Side-chain replacements in a minibinder against the RshA repeat element core protein

The target was the RshA repeat element core protein of Enterobacteriaceae, possibly a single domain of it: MTWSRYGQLLTVTDCSGYVTRYDHDRFGQVTAVHREEGLSQYRAYDSRGQLIAVKDMQGHETRYEYNAAGDLTAVIAPDGSRNGTQYDAWGKAIRTTQGGLTRSMEYDAAGRVIRLTSENGSHTTFRYDVLDRLIQETGLTAAHSVITTT

The starting minibinder had this sequence: DAERVERQIEEVLRERGFRNVRAEFQPFARTPDTALFQLREGNRSAGYAEYIHDPDRRAPLVQVRYRGFFIQFFPEN

Structure prediction before any mutation:
């Protein structure tokens, strides 16, 4: 490994002898990763230091969008497809889209998920005990995602 | 393994005295080259972390931005 005089990682050599080289902006954030010819990747950040784009040398670009609170709200793939999340005023995710499928979430006053609604309108509800343990799961009609407590 | 990276981010922050921060993987934003983690204090966004994939998986890099700190580390796996 080699380092800049400011402690930024400049290079890493793997056990096969291939070198990965890093470019940084003035804030120390990685702006490029260079491996082999044609295997470079470029990263852009907004003024808040948030990652907004990753682009390879073939022109494939992924874009990232954030709300004013700094929550990640969208990822746009090179083909234009969009994954996203919407948040309530308390920062909890209330709607997600991933792989073209949308789910909605509702919460109790303690911030625990009490209802998941799938894109087709079917839903699952959850109840919890005083120790935050999931004690009831109700309403499945087909294969749907279920959030379980750890 | 997103949960392992979450705990490593939290541990790096805990070593600096920040115990009330959680790292939350954003699965909808995962790409082959990048995973993003939201850092939260309770329900409030407080920073983020970026997991940069090495294509040969030998030297992935994590960048953490939180409360004016910028930290780089190699995740263990």
């Amino acid at each position: 490994m080699t380092w800049s005089r400011y402690g930024q990682l400049l290079t890493v050599t793997d056990c096969s002898g291939y070198v990965t080289r890093y470019d940084h902006d003035r804030f120390g954030q990685v702006t490029a990763v260079h491996r082999e010819e044609g295997l470079s990747q470029y990263r852009a950040y907004d003024s808040r230091g948030q990652l907004i784009a990753v682009k390879d040398m073939q022109g494939h670009e992924t874009r990232y969008e954030y709300n004013a609170a700094g929550d990640l709200t969208a990822v746009i793939a090179p083909d234009g497809s969009r994954n996203g999340t919407q948040y309530d005023a308390w920062g909890k995710a209330i709607r997600t889209t991933q792989g073209g499928l949308t789910r909605s979430m509702e919460y109790d006053a303690a911030g625990r998920v009490i209802r998941l609604t799938s894109e087709n309108g079917s839903h699952t509800t959850f109840r919890y005990d005083v120790l935050d343990r999931l004690i009831q799961e109700t309403g499945l009609t087909a294969a749907h995602s279920v959030i379980t407590t750890t | 393994d997103a949960e392992r990276v979450e705990r490593q981010i939290e541990e790096v922050l805990r070593e600096r005295g920040f115990r009330n921060v959680r790292a939350e993987f954003q699965p909808f934003a995962r790409t082959p080259d990048t995973a993003l983690f939201q850092l939260r204090e309770g329900n409030r966004s407080a920073g983020y972390a970026e997991y940069i994939h090495d294509p040969d998986r030998r030297a992935p890099l994590v960048q953490v931005r939180y409360r004016g700190f910028f930290i780089q580390f190699f995740p263990e796996n």

All structures and effects described here are model-based predictions, untested by experiment.

The first variant, A46R+Y48R+F74R, was far less likely to bind than the starting design, by the model. Binder Tyr48 had hydrogen-bonded to target Gln29 and Gly49, Phe74 had rested against target Met1 and Leu9, and Ala46 had lacked a steady partner. The variant could not be placed reliably, so contacts did not explain the loss.

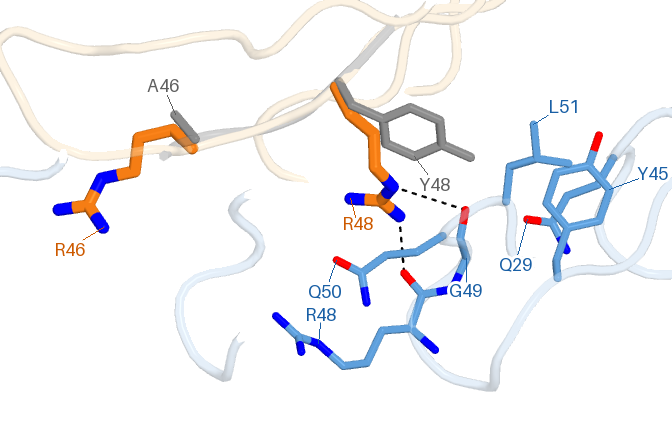
Y48R and A46R near target Gln29, Gly49 and Gln50, with old side chains in gray, new ones in orange and target residues in blue. The close-ups each come from a single predicted structure, whose polar contacts are dashed; the discussion ignores those that don't recur across predictions.

Y48Q was predicted to bind more tightly and became the current lead. Glutamine exchanged the tyrosine's hydrogen bonds for new ones to target Tyr66 and the Leu51 backbone, probably because its flexible amide, both donor and acceptor, suited these groups. Binder Ala29 also moved from target Val75 to Tyr64.

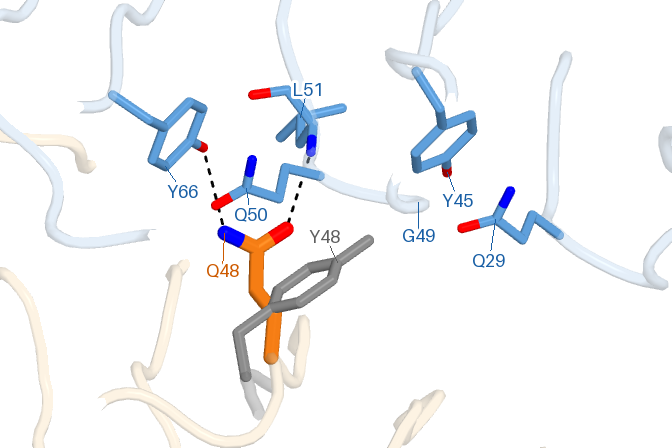
Y48Q with target Gln29, Gly49, Leu51 and Tyr66.

A29L+Q72L greatly underperformed the current lead in silico. Binder Leu29 left target Tyr64 for the surface around Val75 and Asn83, while binder Leu72 lost glutamine's hydrogen bond to the target Leu9 backbone. The whole binder shifted, and either replacement could have been responsible.

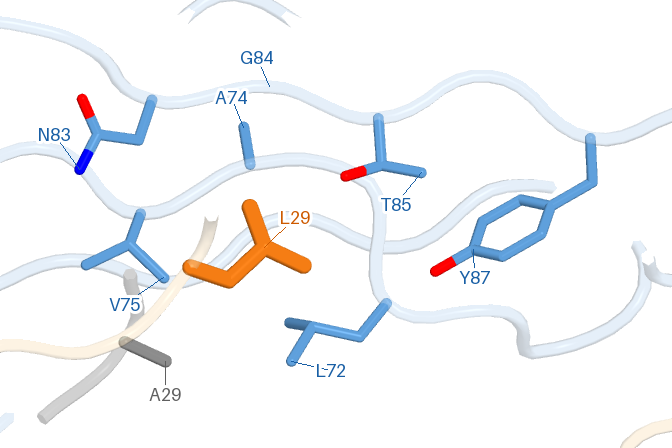
A29L with target Leu72, Val75 and Asn83.

T34F was expected to reduce affinity sharply. Binder Thr34 had hydrogen-bonded to target Arg43, whereas phenylalanine lay against target Leu51, and binder Leu36 lost its contacts with target Leu51 and Tyr64. The ring apparently both removed a polar link and displaced a neighbour.

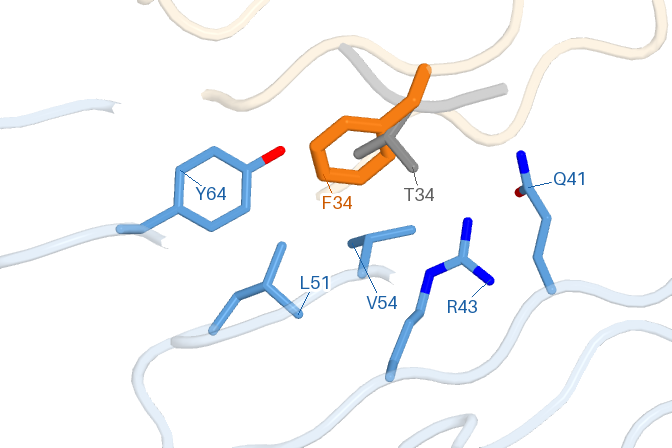
T34F with target Arg43, Leu51 and Tyr64.

S45T+A59K was predicted to be tolerated, without gain, and was not kept. Binder Thr45 stayed against target Gly70 but hydrogen-bonded to Asp71 in place of the Gly70 backbone, plausibly an even trade. Binder Lys59 retained contact with target Val12 but lost a backbone hydrogen bond to Tyr22.

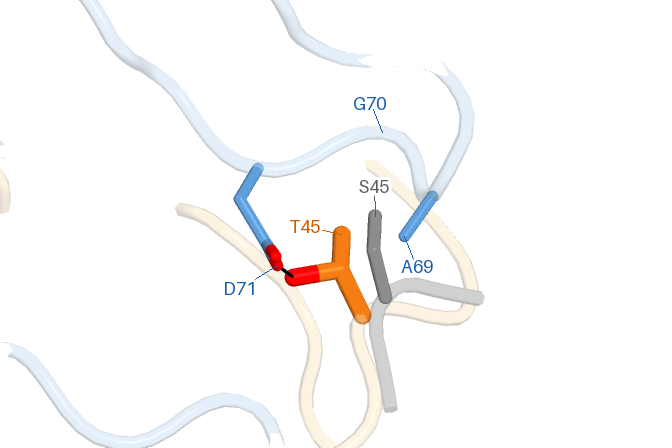
S45T with target Gly70 and Asp71.

With R40T+N43E+R65Q, the design was predicted to bind much more weakly. The salt bridge from binder Arg40 to target Asp71 disappeared, and Gln65 only grazed target Gln29 and Gly49, where arginine had packed. A new salt bridge from binder Glu43 to target Lys92 evidently did not compensate, though the individual effects were not separated.

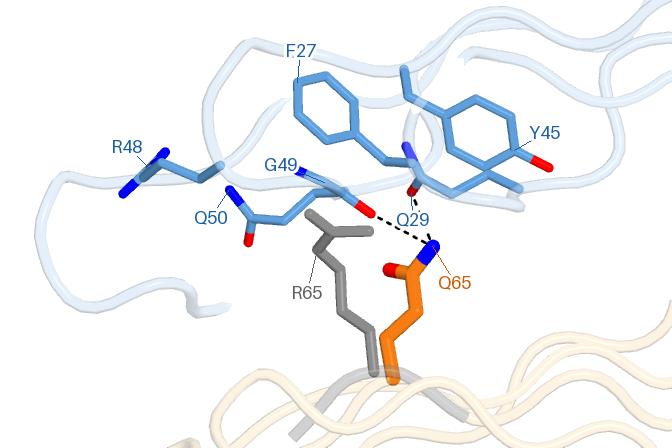
R65Q with target Gln29, Tyr45 and Gly49.

F74S left expected affinity about unchanged and was not adopted. Binder Phe74 had covered target Met1, Trp3, Leu9 and Val12, while serine merely brushed the first two. This hydrophobic contact therefore seemed to contribute little.

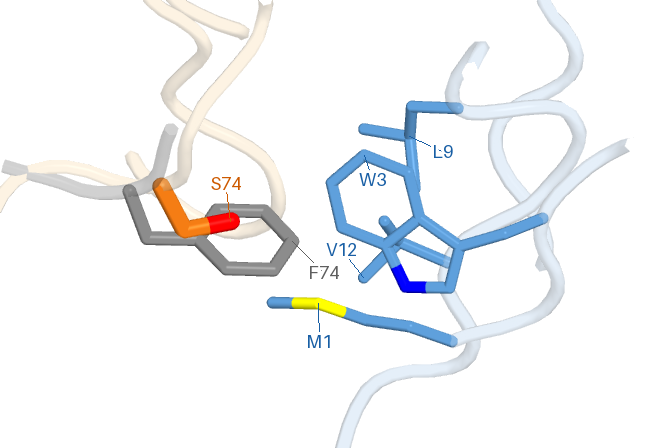
F74S with target Met1, Trp3, Leu9 and Val12.

H53F+F70M+F74L outperformed the current lead in silico and took its place, retaining Gln48. Binder position 53 had no steady contact before or after, Met70 kept the contacts with target Gly28 and Gln29, and Leu74 reached only target Met1 and Trp3. Farther away, binder Phe28 and Asp33 regained backbone hydrogen bonds to target Asn83 and Arg43, respectively. That adjustment may have helped, but no single replacement could be credited.

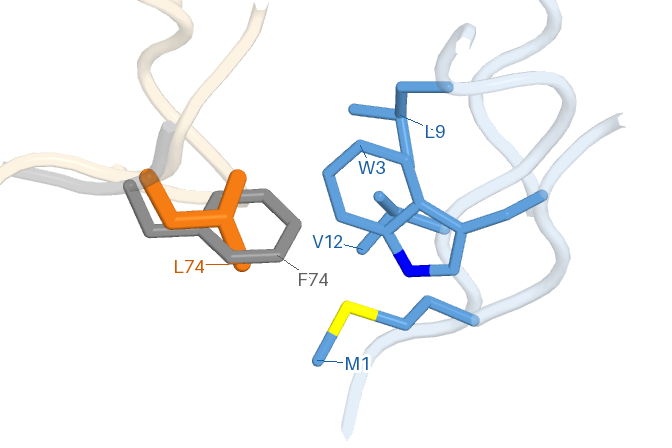
F74L with target Met1, Trp3, Leu9 and Val12.

Q48R was predicted to be severely damaging. Arginine lay against target Gly49 without glutamine's hydrogen bonds to Leu51 and Tyr66, and binder Ser45 lost its hold on target Gly70. A long, charged side chain that only donates hydrogen bonds appeared ill suited here, and may also have harmed the first variant.

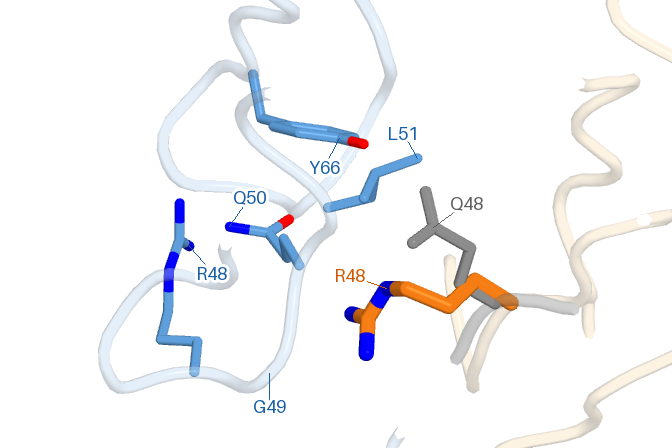
Q48R with target Gly49, Leu51 and Tyr66.

The L74E variant was about as likely to bind as the current lead, by the model, and leucine stayed. Glutamate kept contact with target Met1 but not Trp3. Acceptance of a charge again suggested that binder position 74 was peripheral.

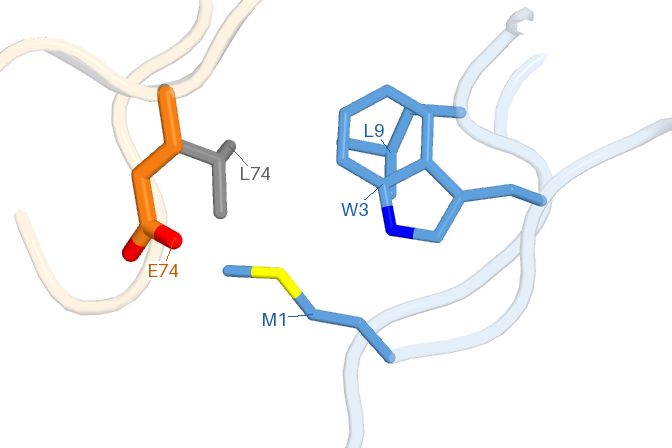
L74E with target Met1 and Trp3.

Q48W roughly matched the current lead in silico and was not carried forward. Tryptophan gave up glutamine's hydrogen bonds but settled against target Tyr66 and Leu72 and hydrogen-bonded to the Gly70 backbone. Reaching Tyr66, which neither tyrosine nor arginine had done, may have mattered more than side-chain size.

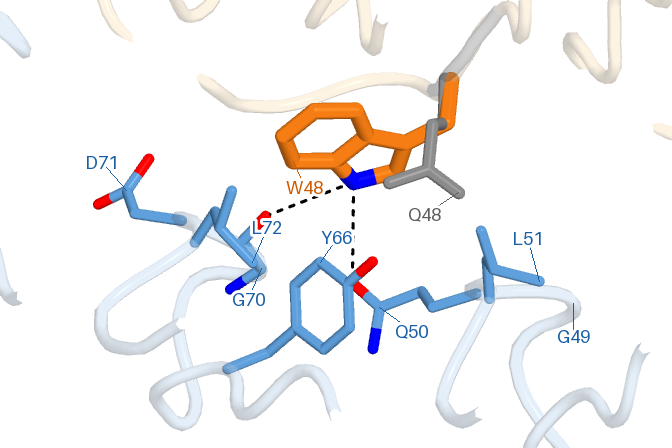
Q48W with target Tyr66, Gly70 and Leu72.

Q72F was expected to reduce affinity. Binder Gln72 had hydrogen-bonded to target His24 and the backbones of Leu9 and Gly28. Phenylalanine touched target Trp3, Gln8 and His24, but this packing presumably could not repay the lost polar bonds.

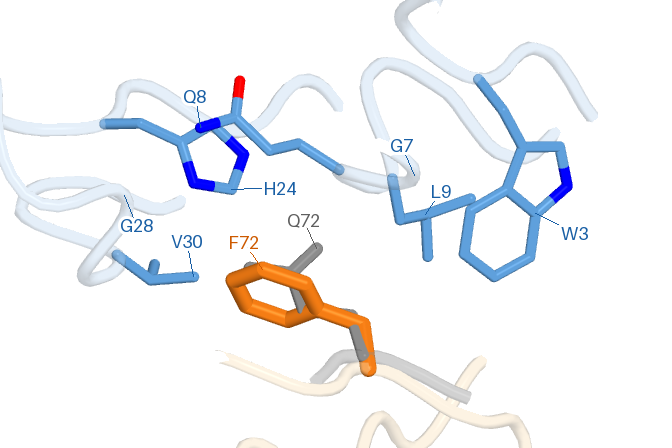
Q72F with target Trp3, Leu9, His24 and Gly28.

A29F+L36Y+R65W made the design far less likely to bind, by the model. Binder Phe29 occupied the surface around target Leu72 and Val75, and binder Phe28 lost both contacts, suggesting competition for one site. Binder Tyr36 traded target Leu51 and Tyr64 for Tyr66 and Leu72, while Trp65 stayed beside target Gln29 and Gly49 but hydrogen-bonded to the Arg48 backbone instead. The loss could not be assigned to one replacement.

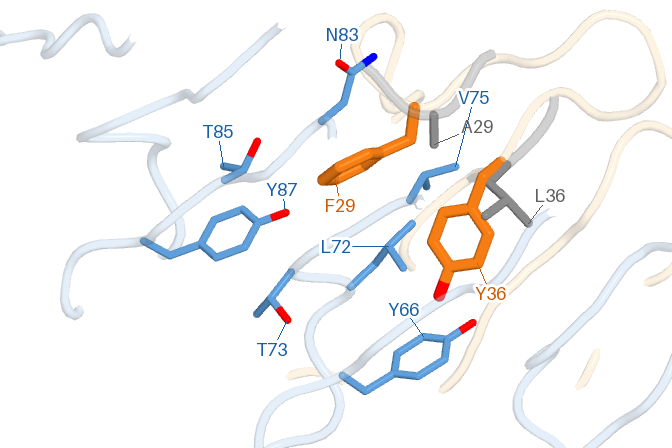
A29F and L36Y with target Tyr66, Leu72 and Val75.

A29L+Q48V+I52V was predicted to bind far more weakly. In the current lead, Ala29 skimmed the target, Gln48 bonded to target Leu51 and Tyr66, and Ile52 lay against target Val30 and Arg43. A valine side chain cannot make glutamine's hydrogen bonds, but without a dependable model of the complex the cause remained uncertain.

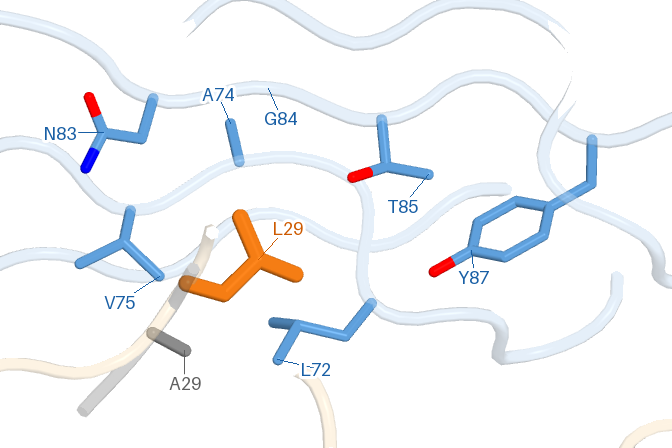
A29L with target Leu72, Val75 and Thr85.

Q72W underperformed in silico. Tryptophan contacted target Gly7, Gln8, His24 and Gly28 without reproducing glutamine's hydrogen bonds, and binder Met70 and Leu74 lost contact with target Gly28 and Trp3, respectively. As with phenylalanine, aromatic bulk seemed a poor substitute for the amide.

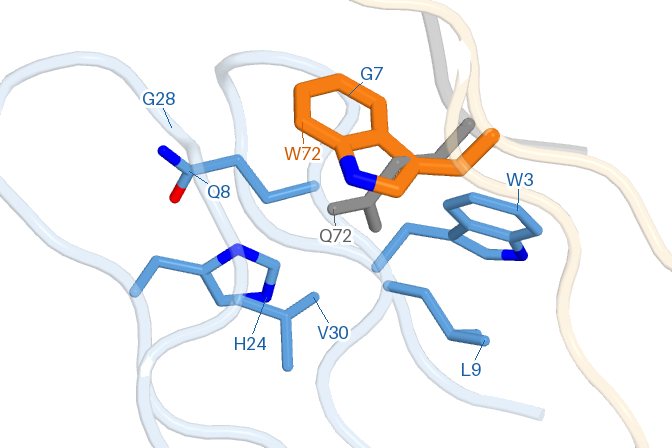
Q72W with target Gly7, Gln8, His24 and Gly28.

Y51L+R65I was expected to enhance affinity, and both replacements joined the current lead. Binder position 51 had no steady partner in either form. Ile65 still touched target Gln29 but lacked arginine's hydrogen bonds to Gln29 and Gly49, and binder Gln63 shifted its packing from target Val30 to Gln29. These contacts did not readily explain the gain. Isoleucine's preference for strands may have helped, but its effect was not isolated.

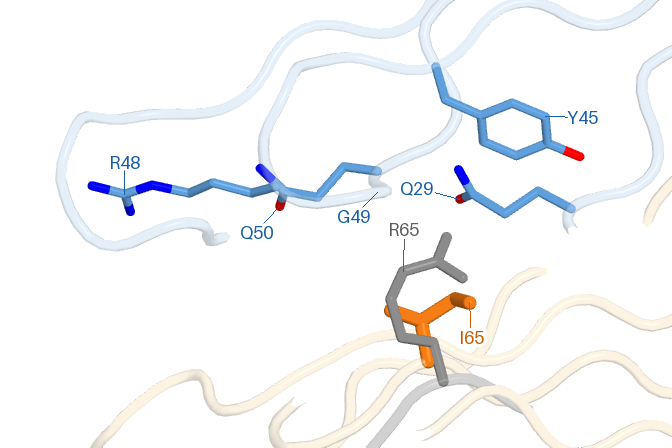
R65I with target Gln29 and Gly49.

A29G+L36G+R40K was predicted to be highly damaging. Binder Ala29 had made only glancing contact, but Leu36 had rested on target Tyr64 and Arg40 had paired with target Asp71. Glycine removes packing surface and loosens the backbone, while lysine keeps the charge with a shorter reach. No reliable binding arrangement emerged to distinguish these possible causes.

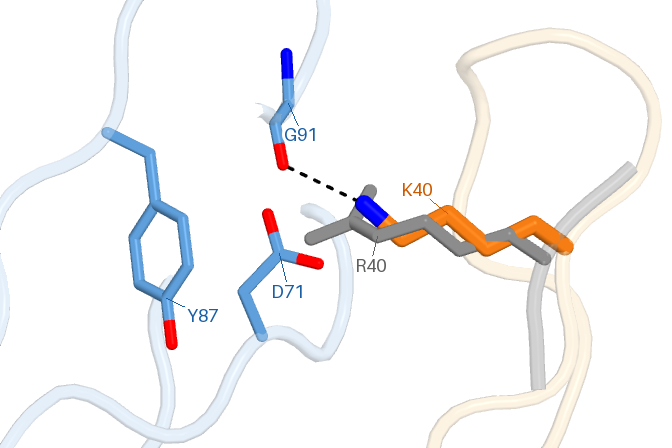
R40K with target Asp71, Tyr87 and Gly91.

The best design carried Y48Q+Y51L+H53F+R65I+F70M+F74L, far outperformed the start in silico and had a confidently modelled interface: DAERVERQIEEVLRERGFRNVRAEFQPFARTPDTALFQLREGNRSAGQAELIFDPDRRAPLVQVIYRGFMIQFLPEN

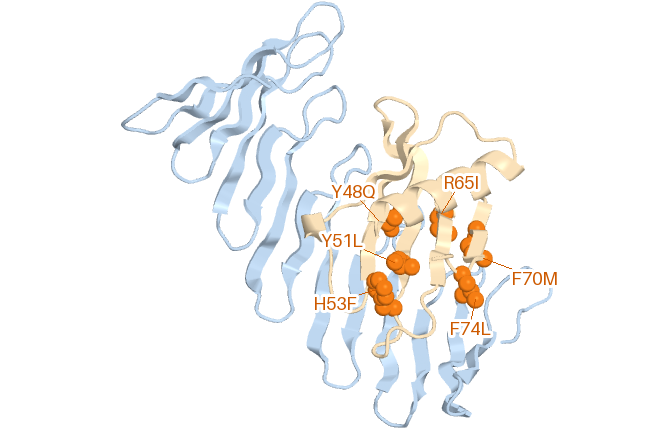
The final complex, with the target in pale blue, the binder in pale orange and side chains that differ from the start as orange spheres.

Overall, the predictions favored well-placed polar side chains on the binder's strands. The clearest evidence came from single replacements, which supported threonine at 34 for target Arg43, glutamine at 72 for the target backbone at Leu9 and Gly28, and glutamine at 48 for target Leu51 and Tyr66, with tryptophan a comparable alternative at 48. The modelled interface also held salt bridges from binder Arg40 and Glu50 to target Asp71 and Arg43, and hydrophobic contacts from binder Phe28, Leu36 and Ile52 to target Val75, Tyr64 and Val30, respectively, although none of these binder residues was varied alone. Binder position 74 was permissive, and positions 65 and 70 accommodated isoleucine and methionine.

The predictions disfavored arginine at binder position 48, phenylalanine at 34 and aromatic rings at 72. Less certainly, because the replacements came in groups, they argued against bulky residues at 29 and against giving up Leu36 or Arg40.